Q: The target is a thioredoxin domain-containing protein from Thermofilaceae.

Target sequence: MTEVYAQPGPGTPNGLYVYSREKRGWVLLDRFWLGDNGVHVIYFDNTFCPACRRFDKAWFTFVEKSADRADNTYFMIALCDWFARQCSSEHSKRLFEIFDVHVSPTILFLLRENGKIKRSLKNEGSMTLDRLTLTYALFTATL

Starting minibinder: QLSSKEIAKRILRAVKKLAKLITSLDDVLFILQQVQQHVGDNDEQKKKLESLKKFAEAKKDKGDDSEEVIKKFVDAVIDVLEKLAAA

Co-folded model of the target and the binder:
């Protein structure tokens, strides 16, 4: 039972989503999850956030352009209505809490090795497609 | 397991490939920060990177962010990376 969404956001459940190259869509996770190994690019998204709605085009374009060439990257969305304070998903709420997310959109670049964070970069606020592309390329260049 | 030389080569490749996307002093400062994390024990390039960072911050404070200014910084960063990659 795998729920696949074209574009998580308003109108889809709060929750953690991971992009599936195989399904060409976003899989809603039924548990709290981060990969033990690999790069994570996590978009912290609030359904009530106007800035998130303006950022969505850049985000989904970035993932579409990057996913086929990014074998060691999990592209994720943590979706709540309004940060951990208003979140109907305990899994997404937990991720907002762990990374202390109080600005939306926030984009977190994360390298994990054997369950440990080895490198992180947290961008509070919107990013252009070009800045996402540059940041991802530089974050992954040394891997 | 990557050497400082190989790290510099990889960053250099990325900067050259994406040079057209580097259009603000904030982009320059971000790249300088990434390079500084990997300069290691090379004191000459370390000092040059710190100088470039201070100069870029000064230009940003003055609003002096023309395309020519950005290109000069990008060229200077590439020069540092080429020297690190050649070491």
């Amino acid at each position: 039972m795998t729920e696949v969404y074209a574009q998580p956001g308003p109108g889809t459940p709060n929750g953690l989503y991971v992009y599936s190259r195989e399904k060409r869509g976003w899989v809603l996770l039924d548990r709290f999850w981060l990969g033990d190994n690999g790069v994570h690019v996590i978009y912290f998204d609030n359904t009530f956030c106007p800035a998130c709605r303006r950022f969505d085009k850049a985000w989904f374009t970035f993932v579409e352009k990057s996913a086929d060439r990014a074998d060691n990257t999990y592209f994720m969305i943590a979706l709540c209505d309004w940060f951990a304070r208003q979140c109907s998903s305990e899994h997404s709420k937990r991720l907002f809490e762990i990374f202390d997310v109080h600005v939306s959109p926030t984009i977190l670049f994360l390298l994990r090795e054997n369950g440990k964070i080895k490198r992180s970069l947290k961008n509070e606020g919107s990013m252009t497609l070009d800045r996402l592309t540059l940041t991802y390329a530089l974050f992954t260049a040394t891997l | 397991q990557l050497s400082s030389k190989e790290i510099a080569k990889r960053i250099l490749r990325a900067v050259k490939k994406l040079a057209k996307l580097i259009t603000s002093l904030d982009d320059v400062l971000f790249i300088l920060q990434q390079v500084q994390q990997h300069v290691g024990d090379n004191d000459e390039q370390k000092k040059k990177l710190e100088s470039l960072k201070k100069f870029a911050e000064a230009k940003k404070d003055k609003g002096d962010d023309s395309e020519e200014v950005i290109k000069k910084f990008v060229d200077a960063v590439i020069d540092v990376l080429e020297k690190l990659a050649a070491a």

A: Every structure here, and every gain, loss or lack of effect, is a computational estimate and not a measurement.

Q: The first round makes two changes, L21A and I31V. In the binder's first helix, Leu21 packs against the target's Asp130 and Thr133; in the second, Ile31 grazes target Leu134 and Leu138. What happens?

A: The predicted effect is positive, and the pair becomes the template, the design that further changes build on. Ala21 touches only Asp130, while Val31 keeps the light contacts. Less bulk may let the helices settle better, though this round cannot apportion the credit.

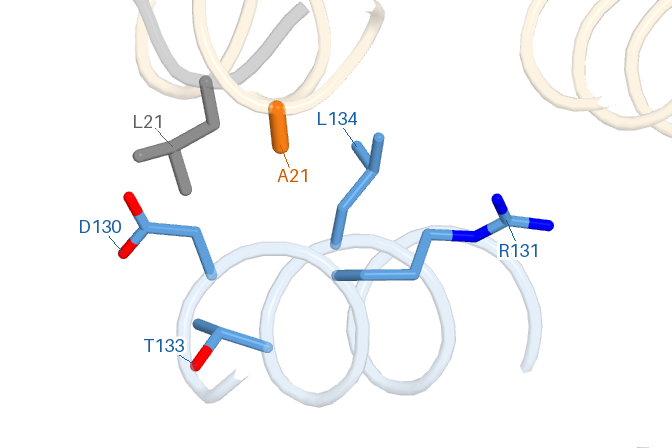
L21A beside target Asp130, Arg131, Thr133 and Leu134, with the old side chain gray, the new one orange and target residues blue. Dashes in these pictures mark polar contacts in a single prediction; the description keeps to bonds found in a majority of the models.

Q: Ile7, in the first helix, rests on the target's Thr142. What does I7L do?

A: It is computed to be highly unfavorable. No reliable pose emerges, so there are no contacts to explain why.

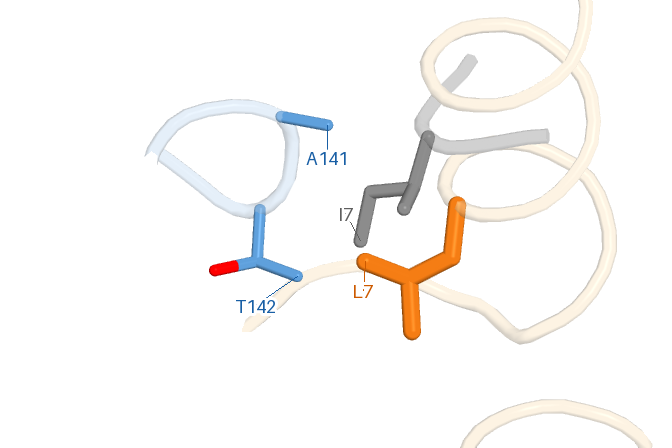
I7L with target Ala141 and Thr142.

Q: Thr23, in the loop between those helices, has no lasting contact with the target. What about T23S?

A: This scores above the template and is carried forward. Ser23 makes no consistent contact here either, leaving the gain unexplained.

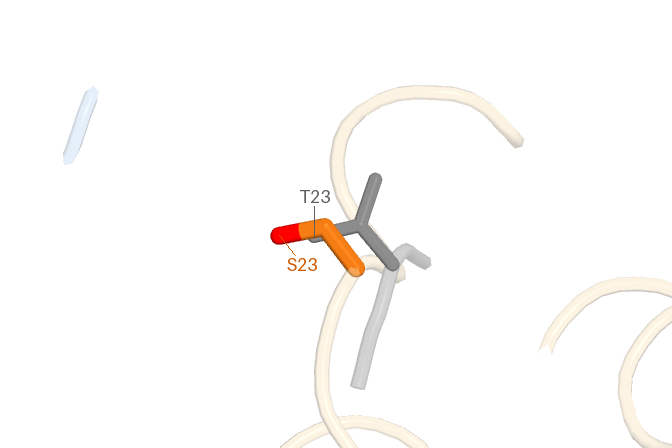
T23S, with no target residue close enough to be drawn.

Q: Asp27, in the second helix, forms a salt bridge with the target's Arg131. How does D27N fare?

A: It is expected to be a weaker binder and is dropped. Asn27 hydrogen-bonds to Arg131 and packs against Leu134, but the charge pairing is gone. Binder Arg10 and Ile11 also lose contacts around target Ala141, so the cost may not be purely local.

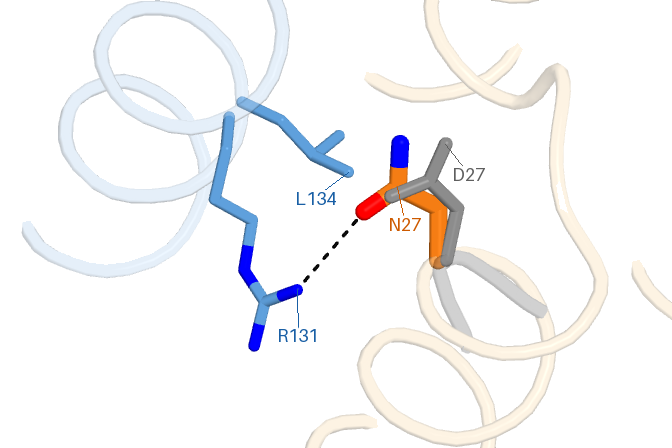
D27N with target Arg131 and Leu134, the old binder laid onto the new pose.

Q: With Ser23 in place, Ile7 still sits against target Thr142. What does I7L do now?

A: It scores far below the template. Leu7 reaches both Ala141 and Thr142, but binder Arg10 loses its hydrogen bond to the backbone of Ala141, and binder Gln37 its bond to target Arg119. Leucine's different branching may shift the helix in this setting.

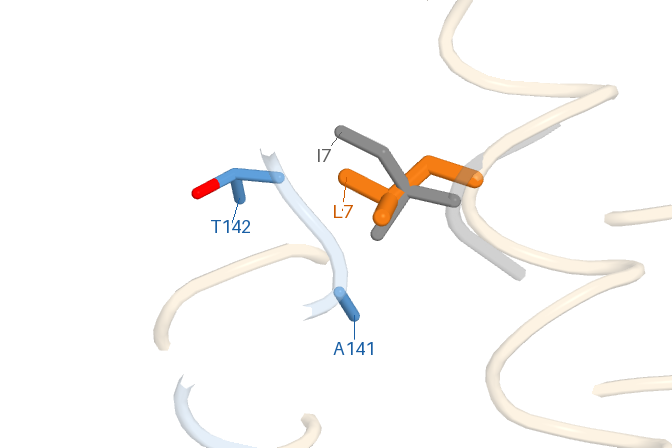
I7L beside target Ala141 and Thr142.

Q: Leu2, in the binder's N-terminal loop, also contacts target Thr142. And L2Y?

A: The predicted effect is negative. Tyr2 lies against Leu143 instead, and binder Phe30 loses contact with target Leu138. The large ring may be hard to accommodate without disturbing packing elsewhere.

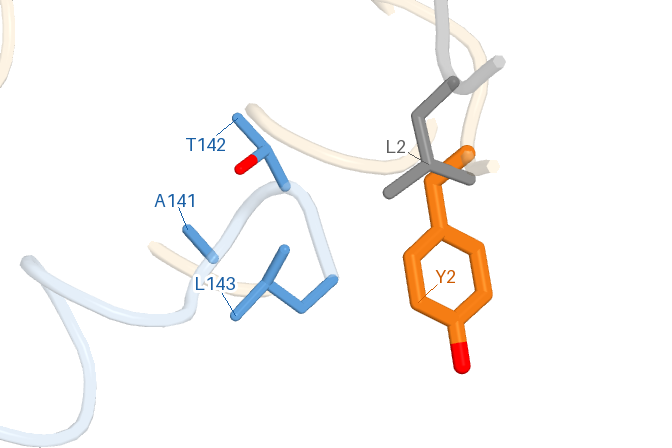
L2Y with target Ala141, Thr142 and Leu143.

Q: Ile11, in the first helix, packs against the target's Leu138 and Ala141. What comes of I11R?

A: It is predicted to destabilize the complex severely. The pose shifts: Arg11 hydrogen-bonds to the backbone of Leu143, and binder Arg13 pairs with target Asp71, while Leu2 and Ile7 leave Thr142. A long, charged side chain probably suits this largely nonpolar patch poorly.

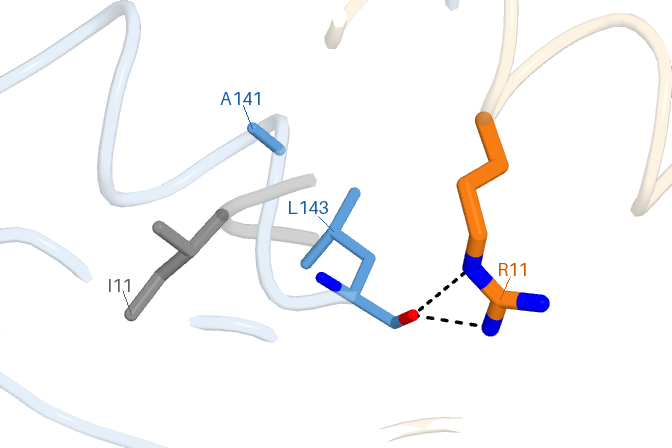
I11R with target Ala141 and Leu143, the old binder laid onto the new pose.

Q: Next, D27N is combined with Q34T. Asp27 has its salt bridge to target Arg131; Gln34, further along the second helix, hydrogen-bonds to target Arg119 and touches Leu138. What is the result?

A: The pair is computed to be favorable and joins the template. Asn27 again hydrogen-bonds to Arg131 and meets Leu134, while Thr34 keeps Leu138 but gives up Arg119. Binder Ile11 gains contact with Thr142, and Phe30 with Leu134, although Arg10 loses its hydrogen bonds to the target backbone. Since D27N alone scores below the same template, Q34T makes the difference, perhaps by allowing closer packing. Whether it helps without Asn27 is untested.

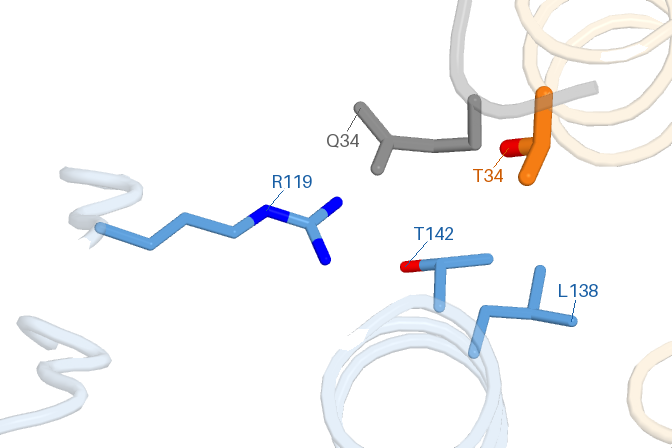
Q34T with target Arg119, Leu138 and Thr142.

Q: Ile22, in the connecting loop, and Asn27 both touch target Leu134, and Asn27 bonds to Arg131. What of I22Y with N27M?

A: The predicted effect is strongly negative, and no trustworthy pose is found. Tyrosine may crowd the loop, and methionine cannot replace that hydrogen bond, but neither change can be blamed individually.

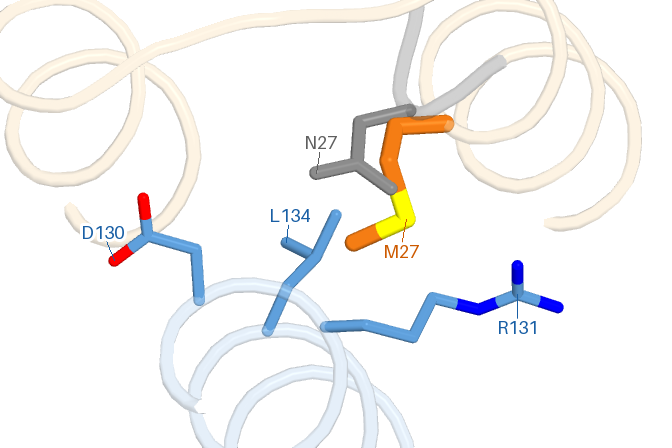
N27M with target Asp130, Arg131 and Leu134.

Q: Ala21 touches target Asp130. What if A21L restores the original residue?

A: That scores below the template. Leu21 regains Thr133 alongside Asp130, so extra contact is not necessarily useful. This change isolates the position and supports alanine, possibly because a bulky nonpolar group sits poorly against a charged carboxylate.

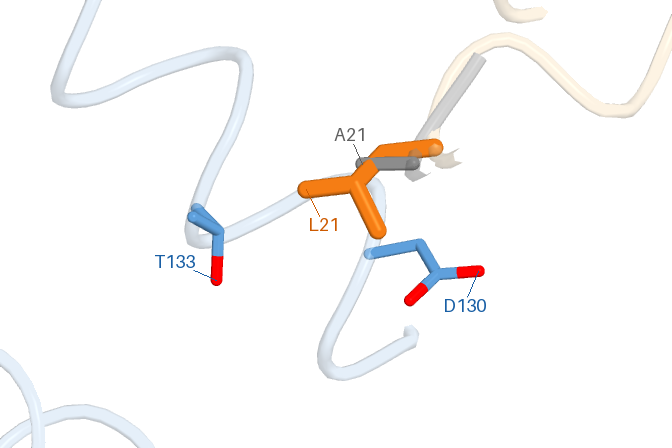
A21L with target Asp130 and Thr133.

Q: Phe30, in the second helix, lies against the target's Arg131, Leu134, Thr135 and Leu138. How does F30Y compare?

A: The predicted effect is essentially neutral, and Phe30 stays. Tyrosine touches the same residues, suggesting that the ring does the work and the hydroxyl adds little.

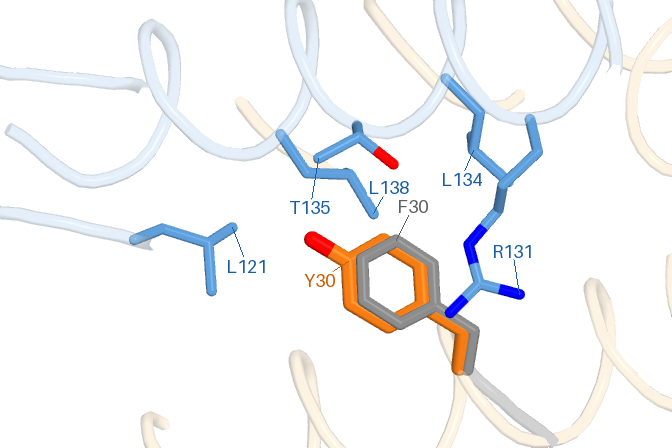
F30Y with target Leu121, Arg131, Leu134, Thr135 and Leu138.

Q: Arg10, in the first helix, leans on target Ala141. What does R10K give?

A: A binder expected to be weaker. Lys10 keeps both the contact and the positive charge, so the contacts offer no explanation. Arginine's longer reach or flat guanidinium group may matter.

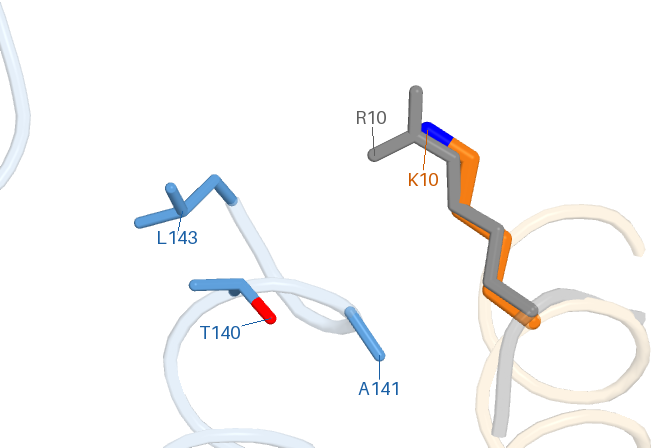
R10K with target Thr140, Ala141 and Leu143.

Q: Ile11 now packs against target Thr142. And I11L?

A: The change is computed to be unfavorable. Leu11 still meets Thr142. Taken with I11R, this suggests that the site prefers isoleucine's particular shape as well as its nonpolar character.

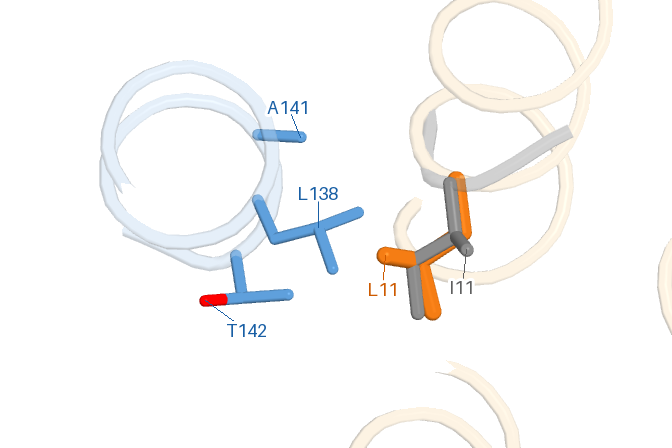
I11L with target Leu138, Ala141 and Thr142.

Q: Now I7L comes with K20Y, also in the first helix. Ile7 contacts target Thr142, and Lys20 only brushes target Asp130. What follows?

A: The pair scores about level with the template and is not kept. Leu7 holds Thr142, and Tyr20 skims Asp130 and Thr133. The earlier penalty of I7L does not show, but either Tyr20 or the altered template could be responsible.

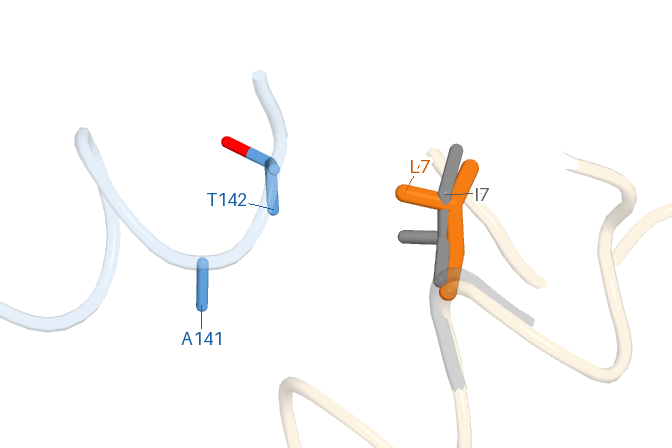
I7L near target Ala141 and Thr142.

Q: Returning to Arg10 and its contact with target Ala141, what about R10V?

A: It is predicted to destabilize the complex greatly, and no dependable pose results. Valine is short, uncharged and a poorer helix former. As with lysine, losing arginine's reach may contribute.

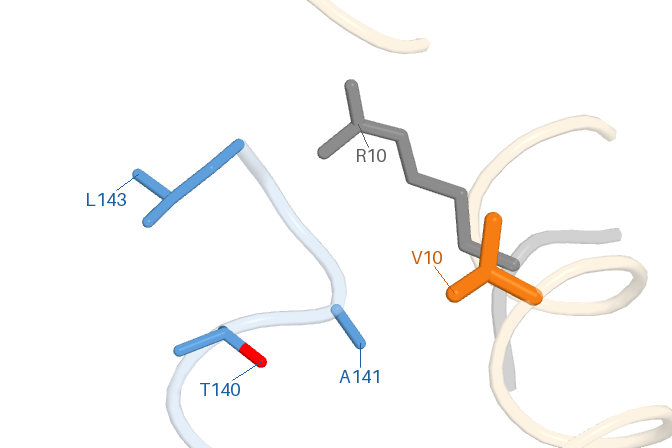
R10V with target Thr140, Ala141 and Leu143.

Q: Leu2 now makes only glancing contact with target Leu143. What does L2V do?

A: It is expected to be a stronger binder and becomes the template. Val2 touches Leu143 just as lightly, so the contacts don't account for the gain. A preference for less bulk would fit both this result and L2Y.

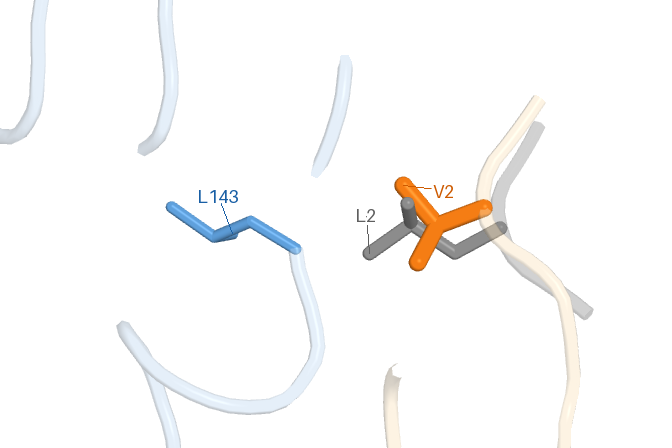
L2V with target Leu143.

Q: Which design is best overall?

A: This one, which carries L2V, L21A, T23S, D27N, I31V and Q34T. It scores far above the start, and its interface is predicted with confidence.

Final sequence: QVSSKEIAKRILRAVKKLAKAISSLDNVLFVLQTVQQHVGDNDEQKKKLESLKKFAEAKKDKGDDSEEVIKKFVDAVIDVLEKLAAA

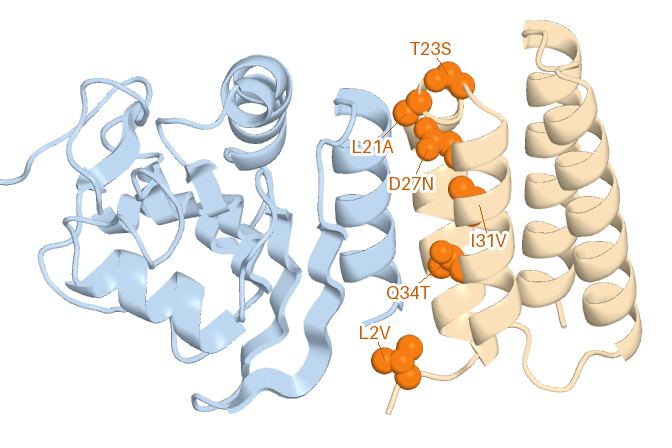
The whole final complex, target pale blue and binder pale orange, with side chains that differ from the start as orange spheres.

Q: What does this target want from a binder?

A: The predictions favor two helices packed along the target's C-terminal stretch, from Asp130 to Thr142. In the middle, binder Leu18, Ile22, Val31 and an aromatic ring at position 30, phenylalanine or tyrosine, cover target Leu134. That ring and Thr34 also cover Leu138.

At one end, binder Ile7, Ile11 and His38 meet target Thr142, and Arg10 lies against Ala141. Isoleucine is the safer choice at 7 and the preferred one at 11, and arginine beats both replacements at 10.

At the other end, the predictions favor small or polar binder residues: Ala21 beside target Asp130, Ser23, which hydrogen-bonds to Asp130 in the final model, and Asn27 bonding to Arg131, provided Thr34 accompanies it. On the fringe, compact valine does best at position 2.

They argue against bulk at binder positions 2 and 21, arginine at 11, and Tyr22 combined with Met27. Even swapping isoleucine for leucine can carry a predicted cost while the contact remains.